# A nanobody meets an anti-anti-sigma factor

How does a binder grip a surface that mixes β-strand backbone, greasy side chains and charges of both signs? The backbone needs aligned hydrogen bonds, the hydrophobic groups need cover, and any charge taken out of water needs a partner. That is the problem posed by this site on an anti-anti-sigma factor from an unclassified Leptospira.

Target sequence: MLVEFIQENDHLLISIMDDIMMDNSREFYIEFERIFVDERVSVKTLSLNFGEVRFMDSSGIGAIIKCTNKVKEEGINIIVFNLNKTLYSVFRLSGLQNILETLELDTFRERFPEFKPYLSKYND

Starting nanobody (VHH): QVQLVESGGGLVQVGGSLRLSCVVSGSTFDNKDVGWYRQAPGKRREMVADIFSSGSIFYAGSVKGRFTISRDNAKKTSYLQMNNVKPEDTGVYYCRLGNREPYWGQGTQVTVSS

Predicted complex (target, then binder):
């Protein structure tokens, strides 16, 4: 599972580069967890960019729930953004929108302008 | 015993380039993450870049597009290529090896002068 991590100040941007399905959801969680092991990073906010994610099954949902629980235990705020219509429906039906904040791409850019340079591929 | 030896630090002019190396001995390498951290005077140590054993890569936003981390598992070595350096890149650069209970090098000084 390939992810890209970019940190600005106390805010970590995680760009997920593939769908999260049964065959890779364990690897995704392992990659996610590794950034919080020891003193690798110290952040107050974590944002998951789903711009490259087209689909997610129940195993992927489970992995996101594990990630959410991990960071909430650490007192870290978690944000999800850049969901397509399919993923938005998956998040709503699974109840994920009740336990984590979801933002539209433009709202995310306005709120966190420091990440605009890394999101330019989603420009019109 | 595990040793991490950083080298390649020194004085570099603004806009210049520098290549740091971290050679690991006394440990397996290819199954571990390796990274570079830096500490400027009066500041906390911060992650600069990390390359996981899986190939996933982490960059601090302040260095993204200017620095490139790489690893050579056969030589048990990590490289940090620093291009277009800025005064704020000045600091002691430390190599870090491992996922849990990491090993640290002693550091190498990088000083960017105008």

All structures and outcomes here are computed predictions, untested by experiment. Numbering runs sequentially along each chain, without an antibody scheme, and residues are the nanobody's unless marked as the target's. Each mutant is built on the best design so far, initially the starting nanobody.

## D33G/F58L

Q: D33 in CDR1 forms salt bridges with target R34 and R40, while F58 in CDR2 rests against target F5, Q7, L12 and V41. What does D33G/F58L do?

A: It scores far below the starting design, with no reliable binding pose. Lost charge pairing, reduced hydrophobic cover or both could be responsible.

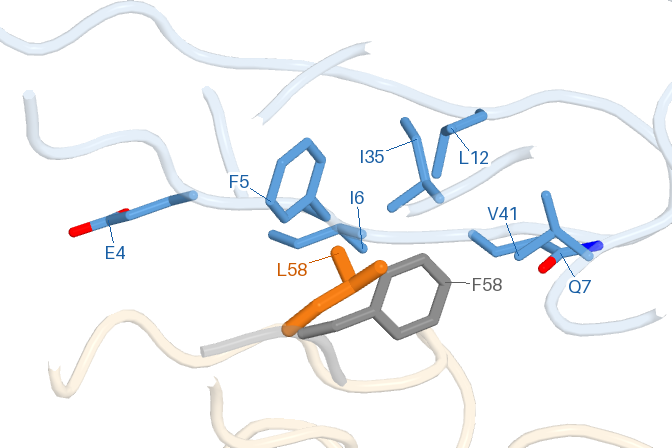
F58L overlaid on the earlier pose near target F5, L12 and V41, with the old side chain gray, the new one orange and target residues blue. These views use one predicted model apiece and draw its polar contacts as dashes; some don't hold up in repeat predictions, and the text doesn't count them.

## S54A/P102K

Q: S54 in CDR2 hydrogen-bonds to target E31, and P102 in CDR3 touches target D38. How does S54A/P102K fare?

A: It is predicted to be deleterious, and its placement is uncertain. Alanine lacks serine's hydroxyl, while replacing proline may loosen CDR3.

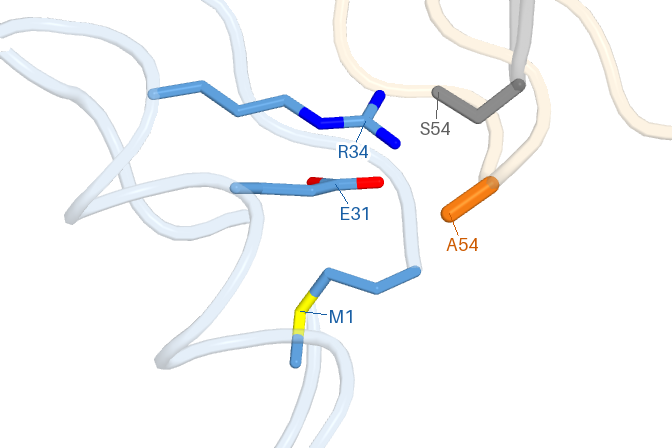
S54A beside target M1, E31 and R34.

## T28I/D33A/F52L

Q: T28 in CDR1 has no stable contact, D33 pairs with the target arginines, and F52 in CDR2 lies against target F5, E31, R34 and R40. What follows from T28I/D33A/F52L?

A: The mutant scores far below the start and finds no convincing pose. Losing the carboxylate or the aromatic face is a plausible cause, though neither is tested alone.

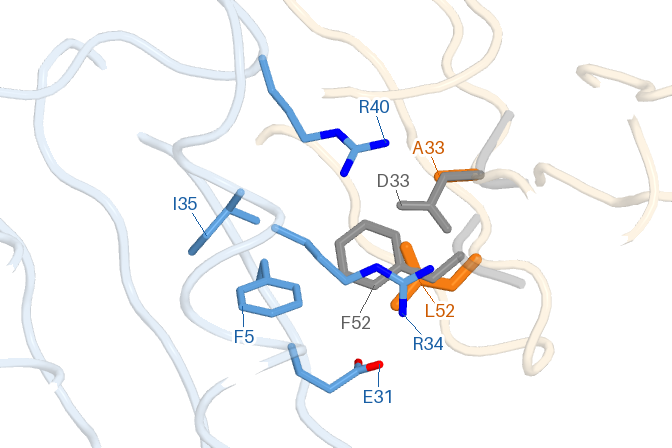
F52L and D33A on the earlier pose, with target F5, E31, R34 and R40.

## S56M/R100V/E101Y

Q: S56 in CDR2 hydrogen-bonds to target E31. In CDR3, R100 pairs with target E33 and touches target V37, while E101 grazes target D38. What about S56M/R100V/E101Y?

A: It is predicted to be strongly deleterious, so the starting design stands. No dependable pose emerges, perhaps because hydrophobic groups replace the polar partners of target glutamates.

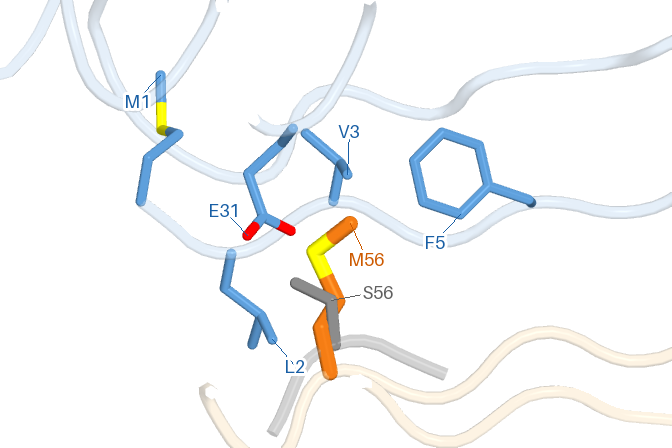
S56M on the earlier pose, near target V3 and E31.

## S53N/Y59W

Q: In CDR2, S53 hydrogen-bonds to target R34, and Y59 pairs backbone to backbone with target F5. How does S53N/Y59W compare?

A: It scores above the start and becomes the best design so far. N53 keeps the hydrogen bond, while W59 leans on target E4 and extends the backbone pairing to target Q7. Framework M47 loses contact with target R40, and F52 with target E31. The larger ring may steady the strand pairing, but the edits cannot be credited separately.

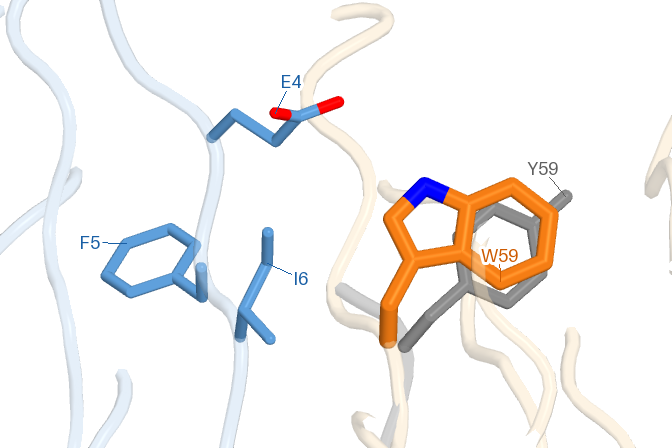
Y59W alongside target E4, F5 and I6.

## I57L

Q: The backbone of I57 in CDR2 hydrogen-bonds to that of target F5. What does I57L do?

A: It is predicted to be beneficial and is carried forward. L57 keeps the pairing and reaches target M1. Nearby, S56 meets target V3, F58 meets target R40, and target E4 trades a salt bridge with framework K64 for a hydrogen bond with W59. Moving the side chain's branch outward probably improves the fit.

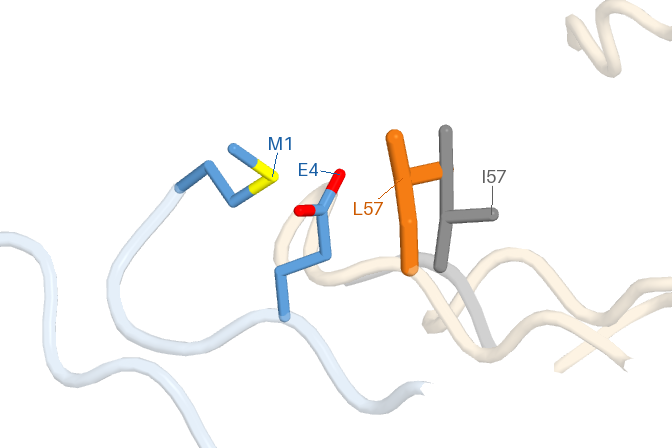
I57L beside target M1 and E4.

## G55D/S56R

Q: G55 in CDR2 brushes target M1. S56 hydrogen-bonds to target E31 and the backbone of target L2 and V3. What happens with G55D/S56R?

A: It scores far below the best design so far and cannot be placed reliably. Arginine may be too large for serine's niche, and aspartate may be repelled by nearby target glutamates.

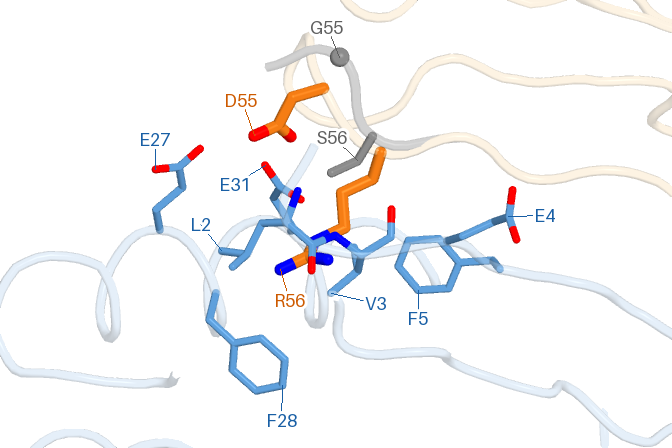
S56R and G55D on the earlier pose, near target V3, E27 and E31.

## L57N/E101L

Q: L57 rests against target M1, while E101 has no lasting contact. How does L57N/E101L fare?

A: The pair is predicted to be strongly deleterious. N57 retains the backbone pairing but loses target M1, and W59 loses its hydrogen bond to target E4 and its contact with target I6. A polar amide is probably a poor substitute for leucine beside methionine, although L101, still without a partner, could contribute.

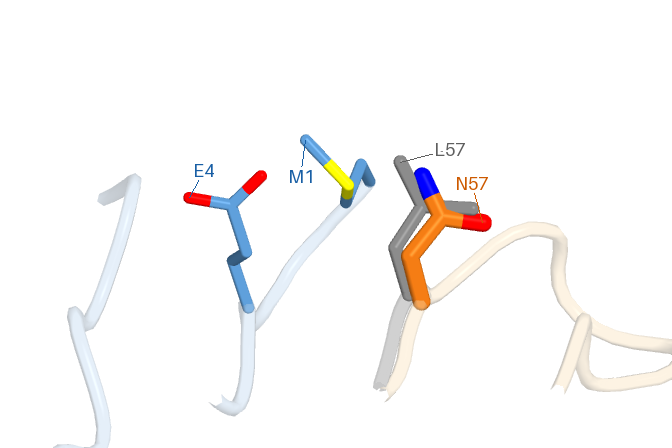
L57N near target M1 and E4.

## D33G/L57I

Q: D33 pairs with target R34 and R40, and L57 contacts target M1. What does D33G/L57I bring?

A: It scores far below the best design so far, without a trustworthy pose. It undoes the favorable leucine edit, and removing the acid likely adds to the cost.

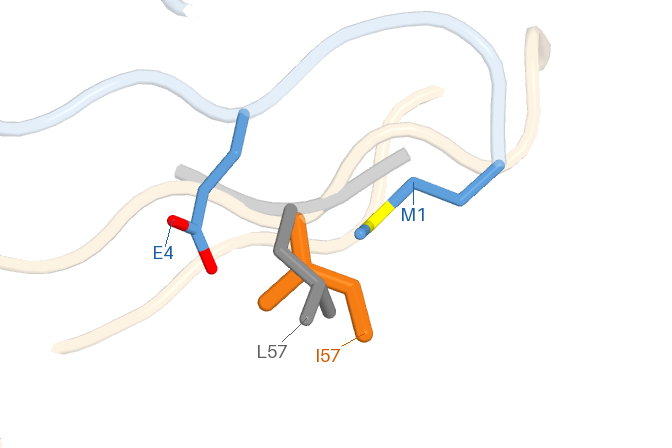
L57I on the earlier pose, beside target M1 and E4.

## F52N/S54E

Q: F52 covers target F5, E31 and R34, and S54 hydrogen-bonds to target E31. What about F52N/S54E?

A: This mutant is predicted to be strongly deleterious, and its binding mode is unresolved. Asparagine offers little hydrophobic surface, and the new glutamate may repel target E31.

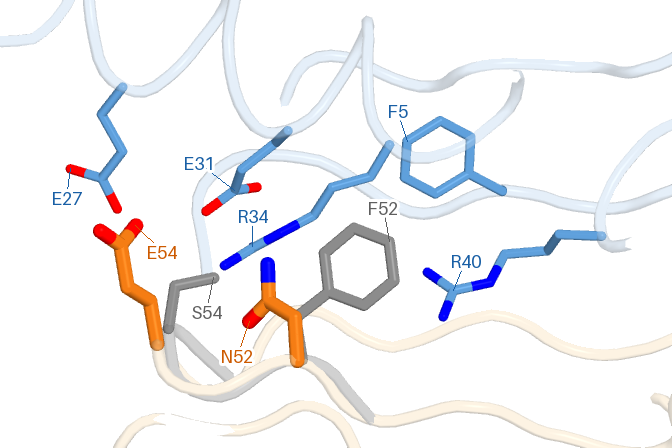
F52N and S54E on the earlier pose, with target F5, E31 and R34.

## S56T/W59Y

Q: S56 bonds to target L2, V3 and E31. W59 lies against target E4 and I6 and pairs with that strand's backbone. How does S56T/W59Y compare?

A: It scores far below the best design so far, with no clear pose. Threonine keeps the hydroxyl, but its methyl may crowd the site, while tyrosine may cover the strand less well.

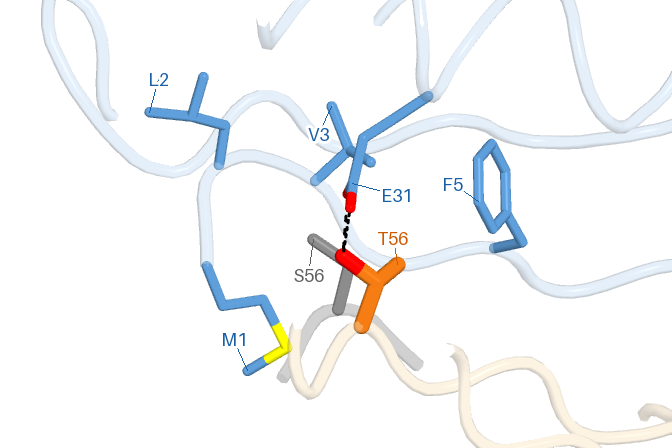
S56T among target L2, V3 and E31.

## S56I/N99G

Q: S56 links the target's backbone to target E31, while N99 in CDR3 skims target R34, V37, D38 and R40. What does S56I/N99G do?

A: It is predicted to be strongly deleterious. I56 presses against target V3, F5 and E31 without serine's hydrogen bonds, and G99 remains peripheral. L57 loses target M1 and W59 loses target I6. New contacts elsewhere with target R40 and E4 apparently fail to compensate for the disturbed fit along the strand.

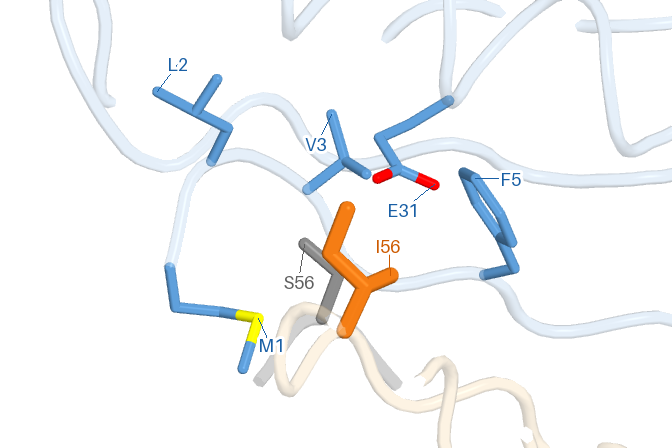
S56I against target V3, F5 and E31.

## N53Y/G55Y/R96N

Q: N53 hydrogen-bonds to target R34, and G55 grazes target M1. R96 in CDR3 forms a salt bridge with target D38 but sits near target R40. What follows from N53Y/G55Y/R96N?

A: It scores above the best design so far, and all three edits are kept. Y53 only brushes target E27, Y55 only brushes target M1, and N96 has no stable contact. F58 gains target Q7 and loses target R40, while W59 loses target I6 and its hydrogen bond to target E4. Relief of repulsion between the arginines may help, but the contacts do not clearly explain the gain.

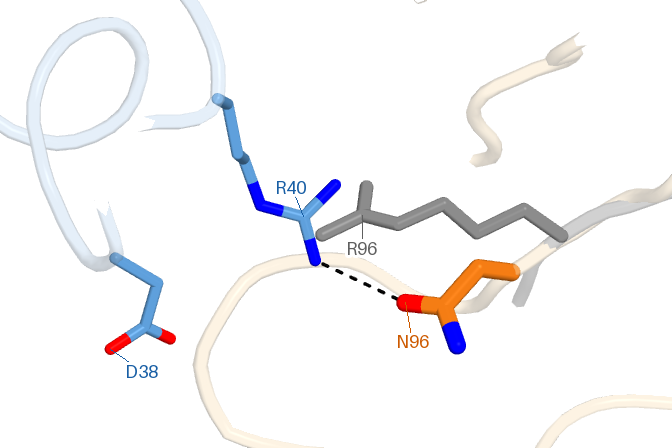
R96N near target D38 and R40.

## Y55G/L57I/N99G

Q: Y55 lightly touches target M1, L57 packs against it and pairs with target V3 and F5, and N99 skims target R34 and D38. How does Y55G/L57I/N99G fare?

A: It is predicted to be strongly deleterious. G55 still grazes the target, and G99 has no lasting contact. I57 keeps target M1 but loses the backbone bond to target V3. S56 also loses target L2, F58 loses target I35, and D33 stops packing against target R34. This fits the earlier preference for leucine, though the glycines may also loosen their loops.

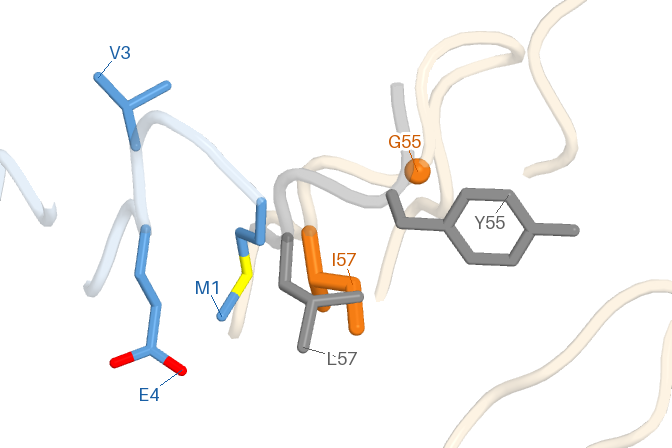
L57I and Y55G beside target M1, V3 and E4.

## F52L/F58L

Q: F52 contacts target F5, E31 and I35, while F58 spans target F5, Q7, L12, I35 and V41. What happens with F52L/F58L?

A: It scores far below the best design so far and has no reliable pose. Leucine is also hydrophobic, so the size or flatness of at least one ring probably matters.

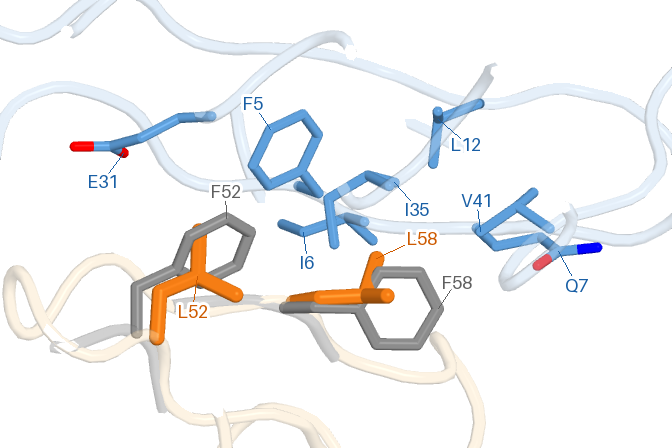
F58L and F52L around target F5, L12, I35 and V41.

## D33Y/S56F/F58V

Q: D33 pairs with target R34, S56 bonds to target L2, V3 and E31, and F58 covers the patch around target L12. What does D33Y/S56F/F58V do?

A: It is predicted to be strongly deleterious, leaving the pose uncertain. The missing charge, a bulky ring at 56 and reduced cover at 58 could each contribute.

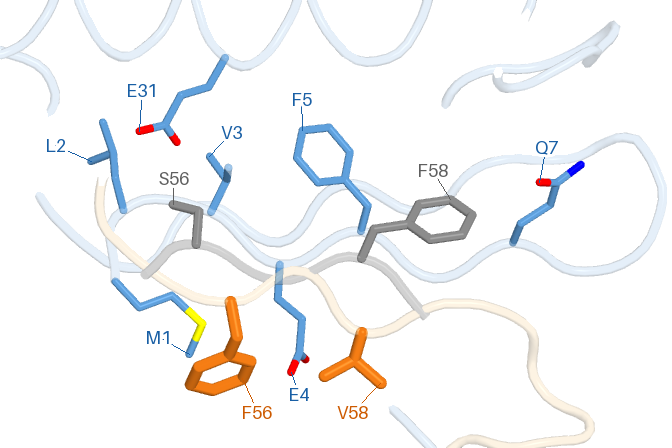
F58V and S56F on the earlier pose, with target V3, F5, Q7 and E31.

## The best design: S53Y/G55Y/I57L/Y59W/R96N

The overall best design scores far above the start and has a confidently predicted interface.

Final sequence: QVQLVESGGGLVQVGGSLRLSCVVSGSTFDNKDVGWYRQAPGKRREMVADIFYSYSLFWAGSVKGRFTISRDNAKKTSYLQMNNVKPEDTGVYYCNLGNREPYWGQGTQVTVSS

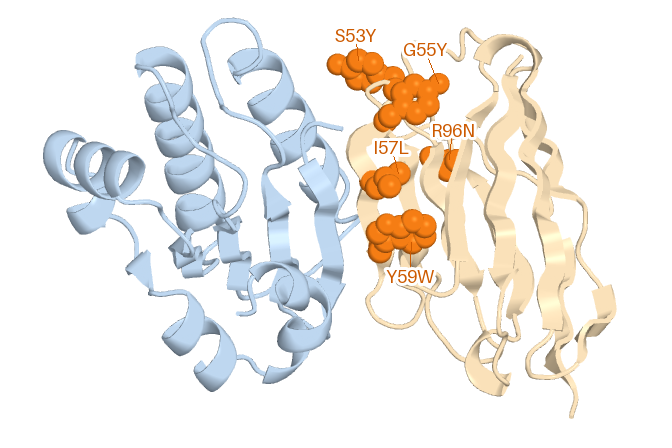
The final complex, with the target pale blue, the nanobody pale orange and side chains that differ from the start as orange spheres.

## What this target wants

The predictions favor an interface centered on CDR2. L57, W59 and framework G61 pair with the backbone of target V3, F5 and Q7, while K64 rests against target I6 and Y118. Leucine over isoleucine at 57 is the only preference isolated by a single edit. The rest are inferred from combinations.

Those combinations favor phenylalanines at 52 and 58 over the hydrophobic patch around target F5 and I35, tryptophan at 59 along the strand, small serines at 54 and 56 for target E31, and aspartate at 33 for target R34. The best design does without the hydrogen bond from 53 and the salt bridge from 96. The predictions argue against shrinking the aromatics at 52, 58 and 59, enlarging S56, making 57 polar or removing the charge at 33.